The target was a PRD domain-containing protein from Lachnospiraceae.

Target sequence: MSTENPGQTVVECGKAAGYIKMVGKKMYRVSKVLNNNGIIAINMEENQEYVLLGKGVGFGKKVSQRFEASADCTIYRLAQETERGSAKELAKSVAPEFLEIADEILREAEKTFGDTIDRRILFPLADHISFAVGRIRNHEQISNPLTDDIKVLFYSEFKVAEVLKKILKERMDIEIDEHEVGYVALHIHSALGDEKVSVAM

Starting minibinder sequence: MSDEDKRFEKIVKRLKEEAKELMKKFKGTDDPQIRRLMKKVKKELKKLREKVKNGDDEEDILKRIVRIFELLFEVLIFDEFQKRR

A model of the two together, with the target as the first chain:
């Protein structure tokens, strides 16, 4: 009777405990360098385009260069449509600094709401922030009479959106008011995709 | 009428006021995109009033309120584009 069945080879599970296959899935090829902190790249395994955002991700990179993505960068899919148009076109037309700012807001939102955030809002959010900055620089502040309602209906989103006030003051010496924060809160809310909304009384 | 119903009615009133101000601001405009957006605002406001009157699900009412906020925001963005183009 043979005792060296294929079932005994299954006992080699100890060798299968070597979990080394994850690293090769993060190879990218540069498609366009946006700035030192942002690039457009193609994931080599998926053959799909992404925006990669993170400190230094674009530094020293050249078109067609292959590289491994750092765990510290955030990765956004480009083959999709957004409420403001193609994600790819928005990523190329918006000044890269606004993509970085939107990324920071989304990272803060993920701390508050977890993995339920739809990352597609990066692009329309960056576009919105770009226009808001333009309005403020031209002294064309908007008034949103519904800001107090937004604060009541979407309190958690509003708190996340307040991060933008700090970022814009620190990096661009721009002061935004609660009306602009309220619009950002709506962008964050639209990314949650969940039907339950906490309503403060 | 519940306290939540009173709150929703107040929000509907303010949304109607905001939409009215935007329609006044763009009165006489030939921009087809702004006209299309304002038509959508009117339709959503009508749906929202009916749902509040009928006491429909609060989550659905909130989704329509959010949709109206988004549409009003789009109008402001298109106005910005026209000035900056």
């Amino acid at each position: 009777m043979s005792t060296e069945n294929p079932g005994q080879t299954v006992v080699e599970c100890g060798k299968a405990a070597g979990y080394i296959k994850m690293v090769g899935k993060k190879m990218y090829r540069v498609s366009k360098v946006l700035n030192n902190n942002g690039i457009i790249a193609i994931n080599m395994e998926e053959n799909q385009e992404y925006v990669l955002l993170g400190k230094g991700v674009g530094f020293g990179k050249k078109v067609s260069q292959r590289f491994e993505a750092s765990a510290d960068c955030t990765i956004y899919r480009l083959a999709q449509e957004t409420e403001r148009g193609s994600a790819k076109e928005l990523a190329k037309s918006v000044a890269p600094e606004f993509l970085e700012i939107a990324d920071e807001i989304l990272r803060e939102a993920e701390k508050t709401f977890g993995d339920t955030i739809d990352r597609r809002i990066l692009f329309p959010l960056a576009d919105h922030i770009s226009f808001a900055v333009g309005r403020i620089r031209n002294h064309e502040q908007i008034s949103n009479p519904l800001t107090d309602d937004i604060k009541v209906l979407f309190y958690s989103e509003f708190k996340v959106a307040e991060v933008l006030k700090k970022i814009l003051k620190e990096r661009m010496d721009i002061e935004i008011d609660e009306h602009e924060v309220g619009y950002v809160a709506l962008h964050i809310h639209s990314a949650l995709g969940d039907e339950k909304v906490s309503v403060a009384m | 009428m519940s306290d939540e119903d009173k709150r929703f009615e107040k929000i509907v009133k303010r949304l109607k006021e905001e939409a009215k101000e935007l329609m006044k601001k763009f009165k006489g405009t030939d921009d087809p995109q702004i006209r299309r957006l304002m038509k959508k605002v009117k339709k959503e406001l009508k749906k929202l009033r009916e749902k509040v009157k009928n006491g429909d699900d609060e989550e659905d009412i909130l989704k329509r309120i959010v949709r109206i906020f988004e549409l009003l925001f789009e109008v402001l963005i298109f106005d910005e584009f026209q000035k900056r183009r």

All structures and binding outcomes reported here were predicted by computation, and none was measured.

Trial 1 introduced F73M into helix 3 of the binder, with no effect on affinity expected. F73 had rested against target Y183 and H187, whereas the methionine kept Y183 and met target L186 in place of H187. Both side chains are large and nonpolar, and either appeared able to cover this part of the target. The starting design remained the parent sequence, the best design so far and the basis for the next trial.

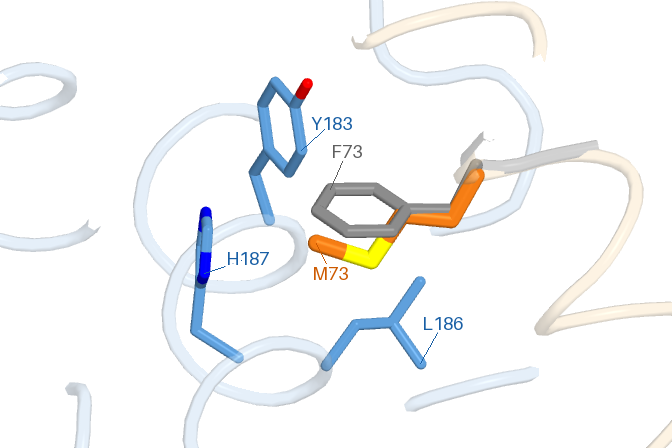
Binder mutation F73M near target Y183, L186 and H187, with the old binder laid onto the new pose, the old side chain in gray, the new one in orange and target residues in blue. In every panel, a dashed line is a polar contact in that particular model; the text goes by what most predictions agree on, which may be fewer bonds.

In trial 2, the predicted outcome of E4L and R7K, both in helix 1, was no real change in binding to the target. Binder E4 had made no consistent contact, and the leucine only grazed target M201. Binder R7 had brushed target V152, A200 and M201, of which the lysine retained only M201. Although the binder settled somewhat differently, both positions stayed at the fringe of the interface, which probably explains their lack of influence. Neither mutation was kept.

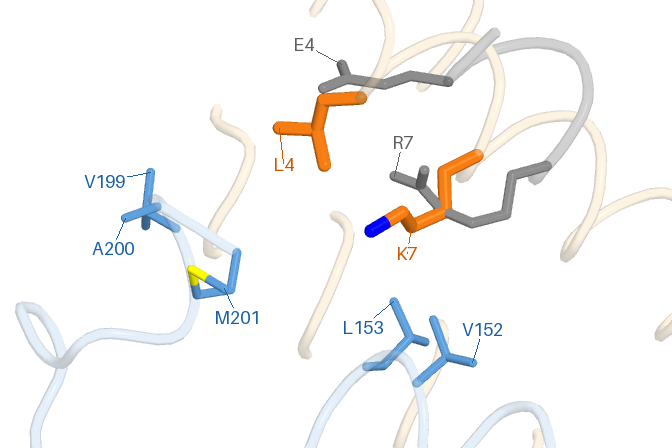
Binder mutations E4L and R7K, shown with target V152, L153, V199, A200 and M201.

Trial 3 combined E18Y in helix 1 with F69M in helix 3, and in this variant the binder's modelled hold on the target was stronger. Binder E18 had lain against target P145. The tyrosine extended that contact to target L146 and formed a hydrogen bond with target Y183. Binder F69 had contacted target L146, L153, F154 and L186, while the methionine lay against D149, L153 and F154.

An uncharged ring may suit the proline and leucine surface better than a carboxylate, and a flexible methionine may fit among nonpolar residues more easily than a rigid phenyl ring. The trial did not separate these possibilities. Both mutations entered the parent sequence.

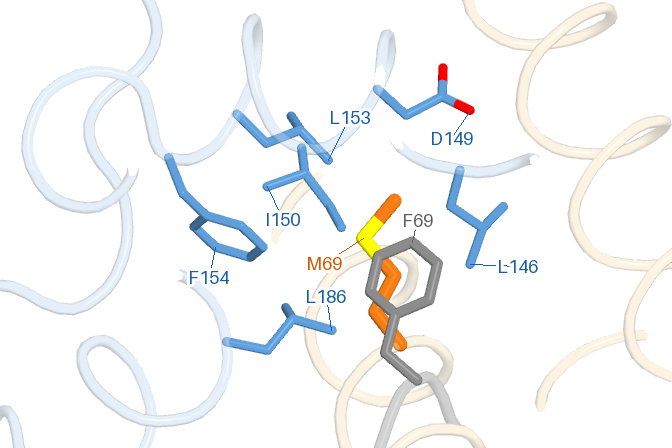
Binder mutation F69M, shown with target L146, D149, I150, L153, F154 and L186.

In trial 4, the Y18V variant, set against the parent sequence, was predicted to be an equivalent binder of the target. Valine preserved the contacts with target P145 and L146 but could not form the hydrogen bond to Y183. The binder also repositioned. Its R14 gained a hydrogen bond to the backbone of target P145, its L62 reached target V197, and its F73 exchanged target H187 for N144, while its L76 and I77 lost contact with target Y183 and R84, respectively. The tyrosine's hydrogen bond thus seemed dispensable, although the rearrangement may have compensated for its loss. Y18 was retained.

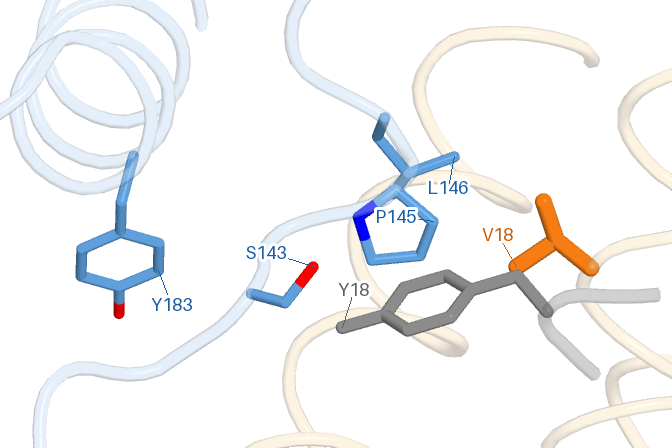
Binder mutation Y18V, shown with target S143, P145, L146 and Y183.

In trial 5, the binder bearing I77T and F81R, both late in helix 3, was predicted to engage the target far more tightly than the parent sequence did. Binder I77 and F81 had both leaned against target R84. Afterwards, the threonine only skimmed target R135, and the arginine had no stable partner on the target. The binder adopted a new placement in which its I11 met target L146 and its L62 met target L153. Binder Y18 gave up target L146 and moved its hydrogen bond from Y183 to the backbone of S143, and binder F73 left target H187.

The contacts of the new side chains did not explain so large a gain. Replacing two bulky nonpolar groups beside a charged target residue may have let the binder seat itself more favorably, but neither mutation could be credited alone. Both were carried forward.

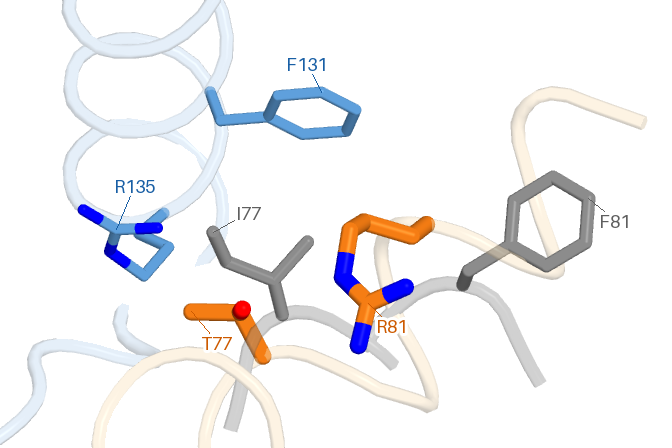
Binder mutations I77T and F81R near target F131 and R135, with the old binder laid onto the new pose.

In trial 6, E70I in helix 3 yielded a binder that, compared to the parent sequence, was expected to grip the target more firmly. The glutamate had made only glancing contact with target S190, whereas the isoleucine sat against L186 and H187 on the same target helix. Burying a carboxylate costs it favorable interactions with water, so a nonpolar side chain was probably the better match for this surface. The binder moved again: its I11 traded target L146 for L153, its L62 gained target F154, and its Y18 regained target L146 while losing the hydrogen bond to S143. E70I was added to the parent sequence.

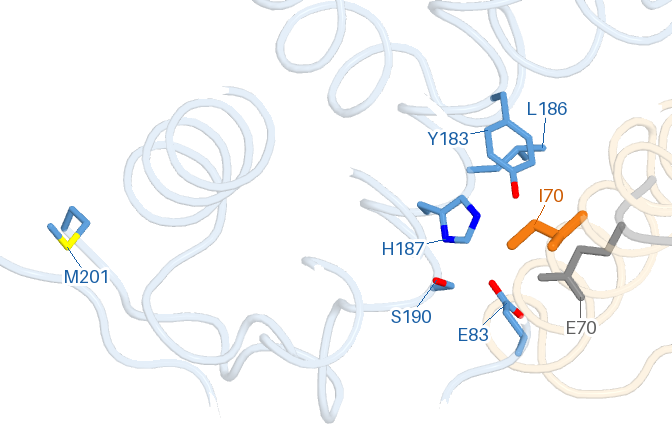
Binder mutation E70I, shown with target E83, Y183, L186, H187, S190 and M201.

Trial 7 tested V66A, one helical turn earlier, and its computed effect on affinity was beneficial. The valine had touched target F154, L186, H189 and S190. Alanine kept only F154, but neighboring binder I65 now reached that ring as well. Because the prediction improved as position 66 lost contacts, the branched valine may have been crowding the interface, with the smaller alanine allowing helix 3 to fit more comfortably. Alanine also favors helical structure more than valine does. The mutation was adopted.

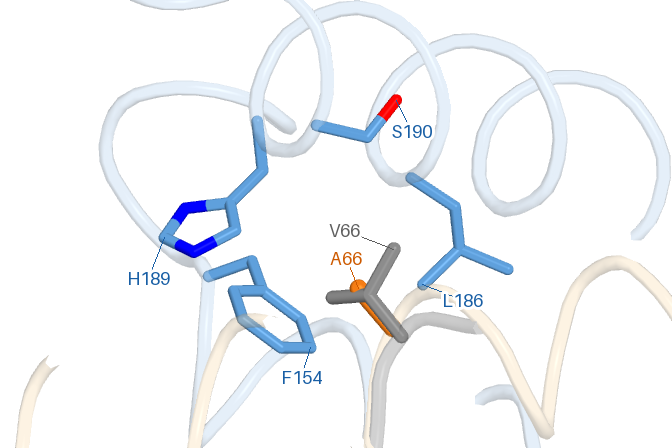
Binder mutation V66A, shown with target F154, L186, H189 and S190.

In trial 8, the expected outcome of R84K, at the end of the binder's helix 3, was no real change in binding. Arginine and lysine both lay against target F131. Each offers a long aliphatic stem and a positive tip, so the exchange preserved the local chemistry as well as the contact. The parent sequence was left as it was.

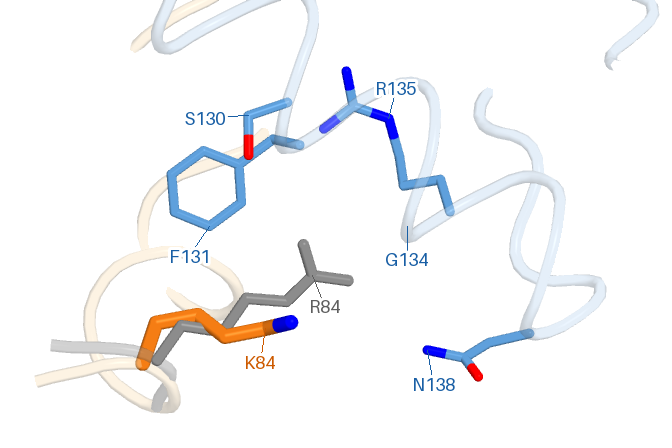
Binder mutation R84K, shown with target S130, F131, G134, R135 and N138.

Trial 9 paired R84L with R85Q in the binder's terminal loop, and the predicted hold on the target was essentially unchanged. The leucine kept target F131 and added G134 and R135. The glutamine lost both the salt bridge to target D127 and the contact with F131 that binder R85 had made. Elsewhere, binder E80 lost its salt bridge to target R135, binder R67 formed one with target E83, and binder I70 and L76 reached target Y183 and N144, respectively. These gains and losses may have cancelled, or the tail may have contributed little. Neither mutation was retained.

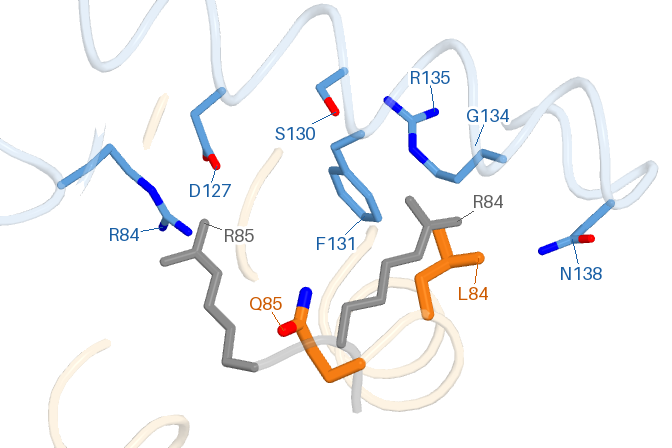
Binder mutations R84L and R85Q, shown with target R84, D127, S130, F131, G134, R135 and N138.

In trial 10, the variant carrying E59D and R84F, set against the parent sequence, was modelled as an equivalent binder. Binder E59, in helix 3, had only brushed target D194, and the shorter aspartate made no lasting contact. The phenylalanine at binder position 84 touched target F131 more lightly than the arginine had, so placing the two rings near each other produced no substantial stacking. Binder L76 picked up target N144. Both mutated sites appeared peripheral, and the variant was set aside.

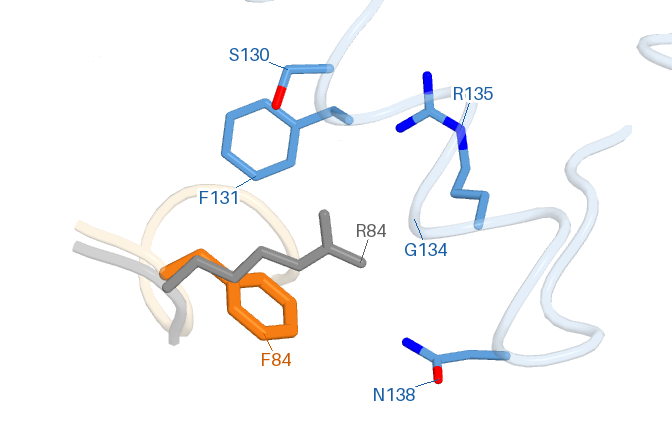
Binder mutation R84F, shown with target S130, F131, G134, R135 and N138.

In trial 11, the binder bearing L62Y in helix 3 was predicted to engage the target about as tightly as the parent sequence did. Leucine and tyrosine both contacted target L153 and F154. The site evidently had room for an aromatic ring, but the extra bulk and the hydroxyl found no new partner. L62 was kept.

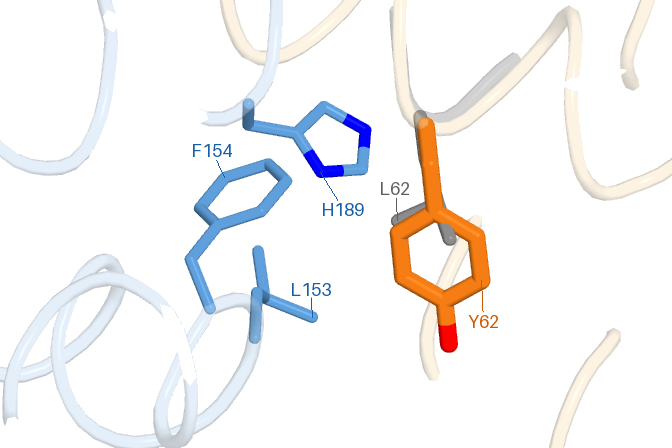
Binder mutation L62Y, shown with target L153, F154 and H189.

In trial 12, Y18Q together with L62Y yielded a binder computed to grip the target just as firmly as the parent sequence. The glutamine covered target P145 and L146, as binder Y18 had, and the tyrosine at position 62 again preserved the contacts with target L153 and F154. Binder R7 and L76 gained target L153 and N144, respectively. Since L62Y had been neutral alone, the result suggested that position 18 could also accept a polar, uncharged side chain. Neither mutation was carried forward.

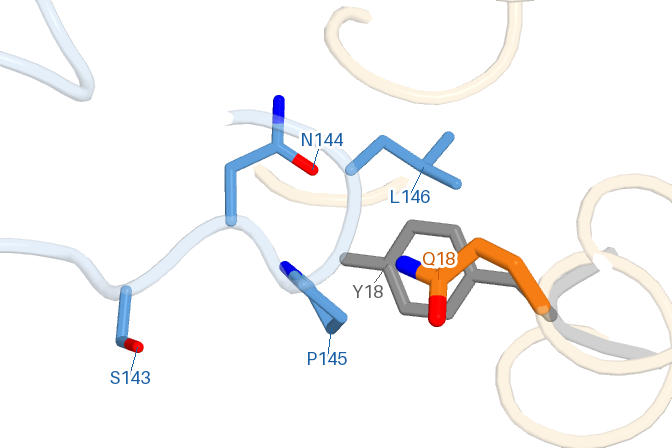
Binder mutation Y18Q, shown with target S143, N144, P145 and L146.

Trial 13 examined R85Q alone, and no effect on affinity was expected. The binder's terminal residue again lost its contact with target F131 and its salt bridge to target D127. This time binder R84 took over the pairing with D127. The adjacent arginines may have been interchangeable in that role, although trial 9 had removed both without a net penalty. The parent sequence kept R85.

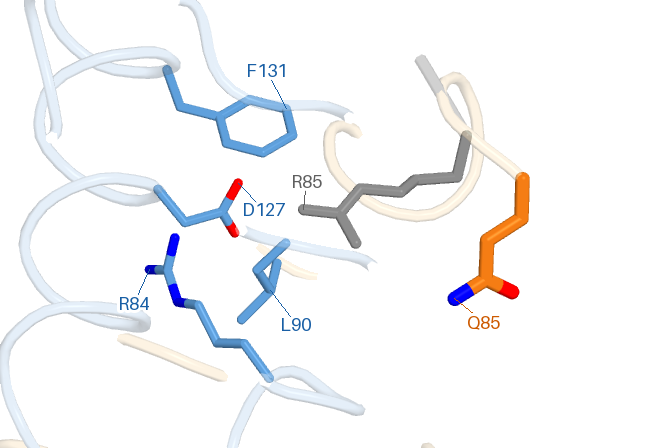
Binder mutation R85Q, shown with target R84, L90, D127 and F131.

In trial 14, the modelled outcome of Y18F was no real change in binding to the target. The phenylalanine rested on target P145 and L146 just as the tyrosine had. Binder Y18 no longer formed a hydrogen bond to the target in the parent sequence, so its hydroxyl presumably had little to contribute. The mutation was not adopted.

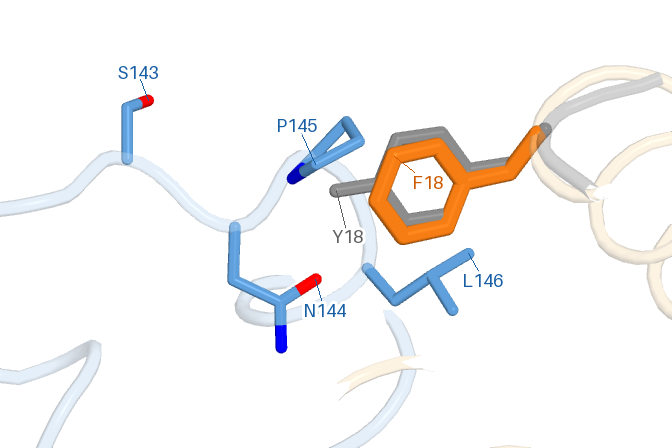
Binder mutation Y18F, shown with target S143, N144, P145 and L146.

In the R81V variant of trial 15, the binder's predicted hold on the target was about the same. By this stage, binder R81 lay against target F131 and R84, placing two positive charges close together. Valine removed that apposition and kept only F131. Binder L76 gained target I142 and N144, while binder E80 lost target F131. Relieving the like-charge pairing brought no net benefit, and the arginine itself appeared inessential. The parent sequence was unchanged.

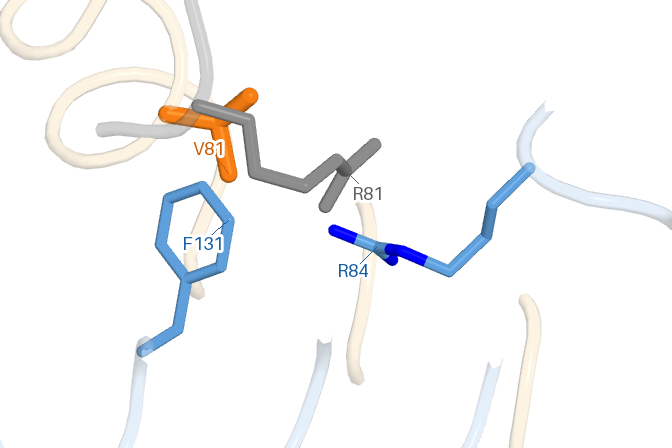
Binder mutation R81V, shown with target R84 and F131.

In trial 16, the variant combining M69V and R84F, set against the parent sequence, was predicted to be a much weaker binder. Binder M69 had spanned target L146, I150 and L186, but the shorter valine reached only L186. Binder position 84 remained against target F131. In helix 1, binder Y18 lost target L146, and binder R14 lost its hydrogen bond to the backbone of target P145. New contacts from binder R14 to target L146 and from binder L76 to target I142 did not compensate.

R84F had been tolerated in trial 10, making M69V the likelier cause. Valine probably left unfilled a hydrophobic space that the long methionine had occupied. Both mutations were discarded.

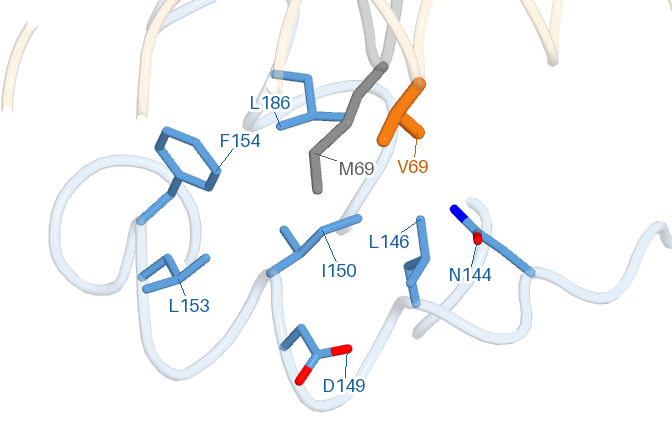
Binder mutation M69V, shown with target N144, L146, D149, I150, L153, F154 and L186.

In trial 17, the binder bearing L62I and L72I, both in helix 3, was expected to engage the target far less tightly than the parent sequence did. Binder I62 kept target F154 but lost L153, and binder I72 lost the leucine's marginal contact with target L146. Binder I65 and I70 also parted from target F154 and H187, respectively, and binder R14 lost its hydrogen bond to the target P145 backbone. Binder R84 gained a salt bridge to target D127.

Isoleucine matches leucine in size but branches nearer the backbone, which may have disturbed the fit to the target or the packing of the binder's own helices. The loss could not be assigned to either mutation, and neither was kept.

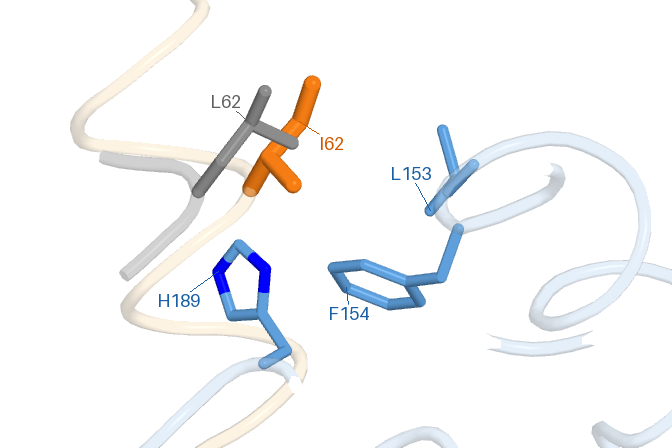
Binder mutation L62I, shown with target L153, F154 and H189.

The best design overall was the one obtained in trial 7, carrying E18Y, V66A, F69M, E70I, I77T and F81R. It was predicted to bind far better than the starting design, and its interface was modelled with confidence.

Final sequence: MSDEDKRFEKIVKRLKEYAKELMKKFKGTDDPQIRRLMKKVKKELKKLREKVKNGDDEEDILKRIARIMILLFEVLTFDERQKRR

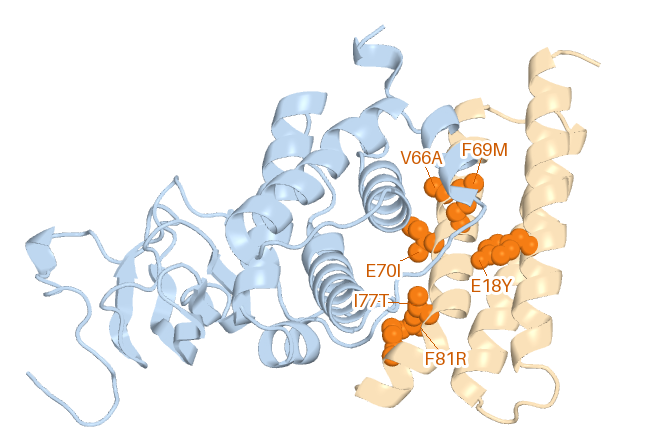
The final complex, with the target in pale blue, the binder in pale orange and the side chains that differ from the starting design as orange spheres.

Taken together, the predictions favored a closely fitted nonpolar face on binder helix 3, covering target L146, I150, L153, F154, L186 and H187. The preferred side chains were a long, flexible methionine at position 69, a hydrophobe such as isoleucine instead of glutamate at 70, and a small alanine at 66, with I65 also against target F154. Leucine or tyrosine served at 62. Binder F73 lay against target H128, I142 and Y183, and methionine had been an equal substitute in the starting design.

On helix 1, binder I11 and L15 extended the nonpolar contact, and R14 supplied a salt bridge to target D149 and a hydrogen bond to the P145 backbone. Position 18 covered target P145 and L146 and accepted tyrosine, phenylalanine, valine or glutamine. Binder E74 and E80 paired with target R84 and R135, respectively, while positions 81, 84 and 85 near target F131 tolerated varied substitutions, and the salt bridge to target D127 appeared optional. The predictions favored threonine and arginine at 77 and 81 over the original bulky hydrophobic pair. They argued against valine at 66, against shortening position 69 to valine, and against replacing the leucines at 62 and 72 together with isoleucine.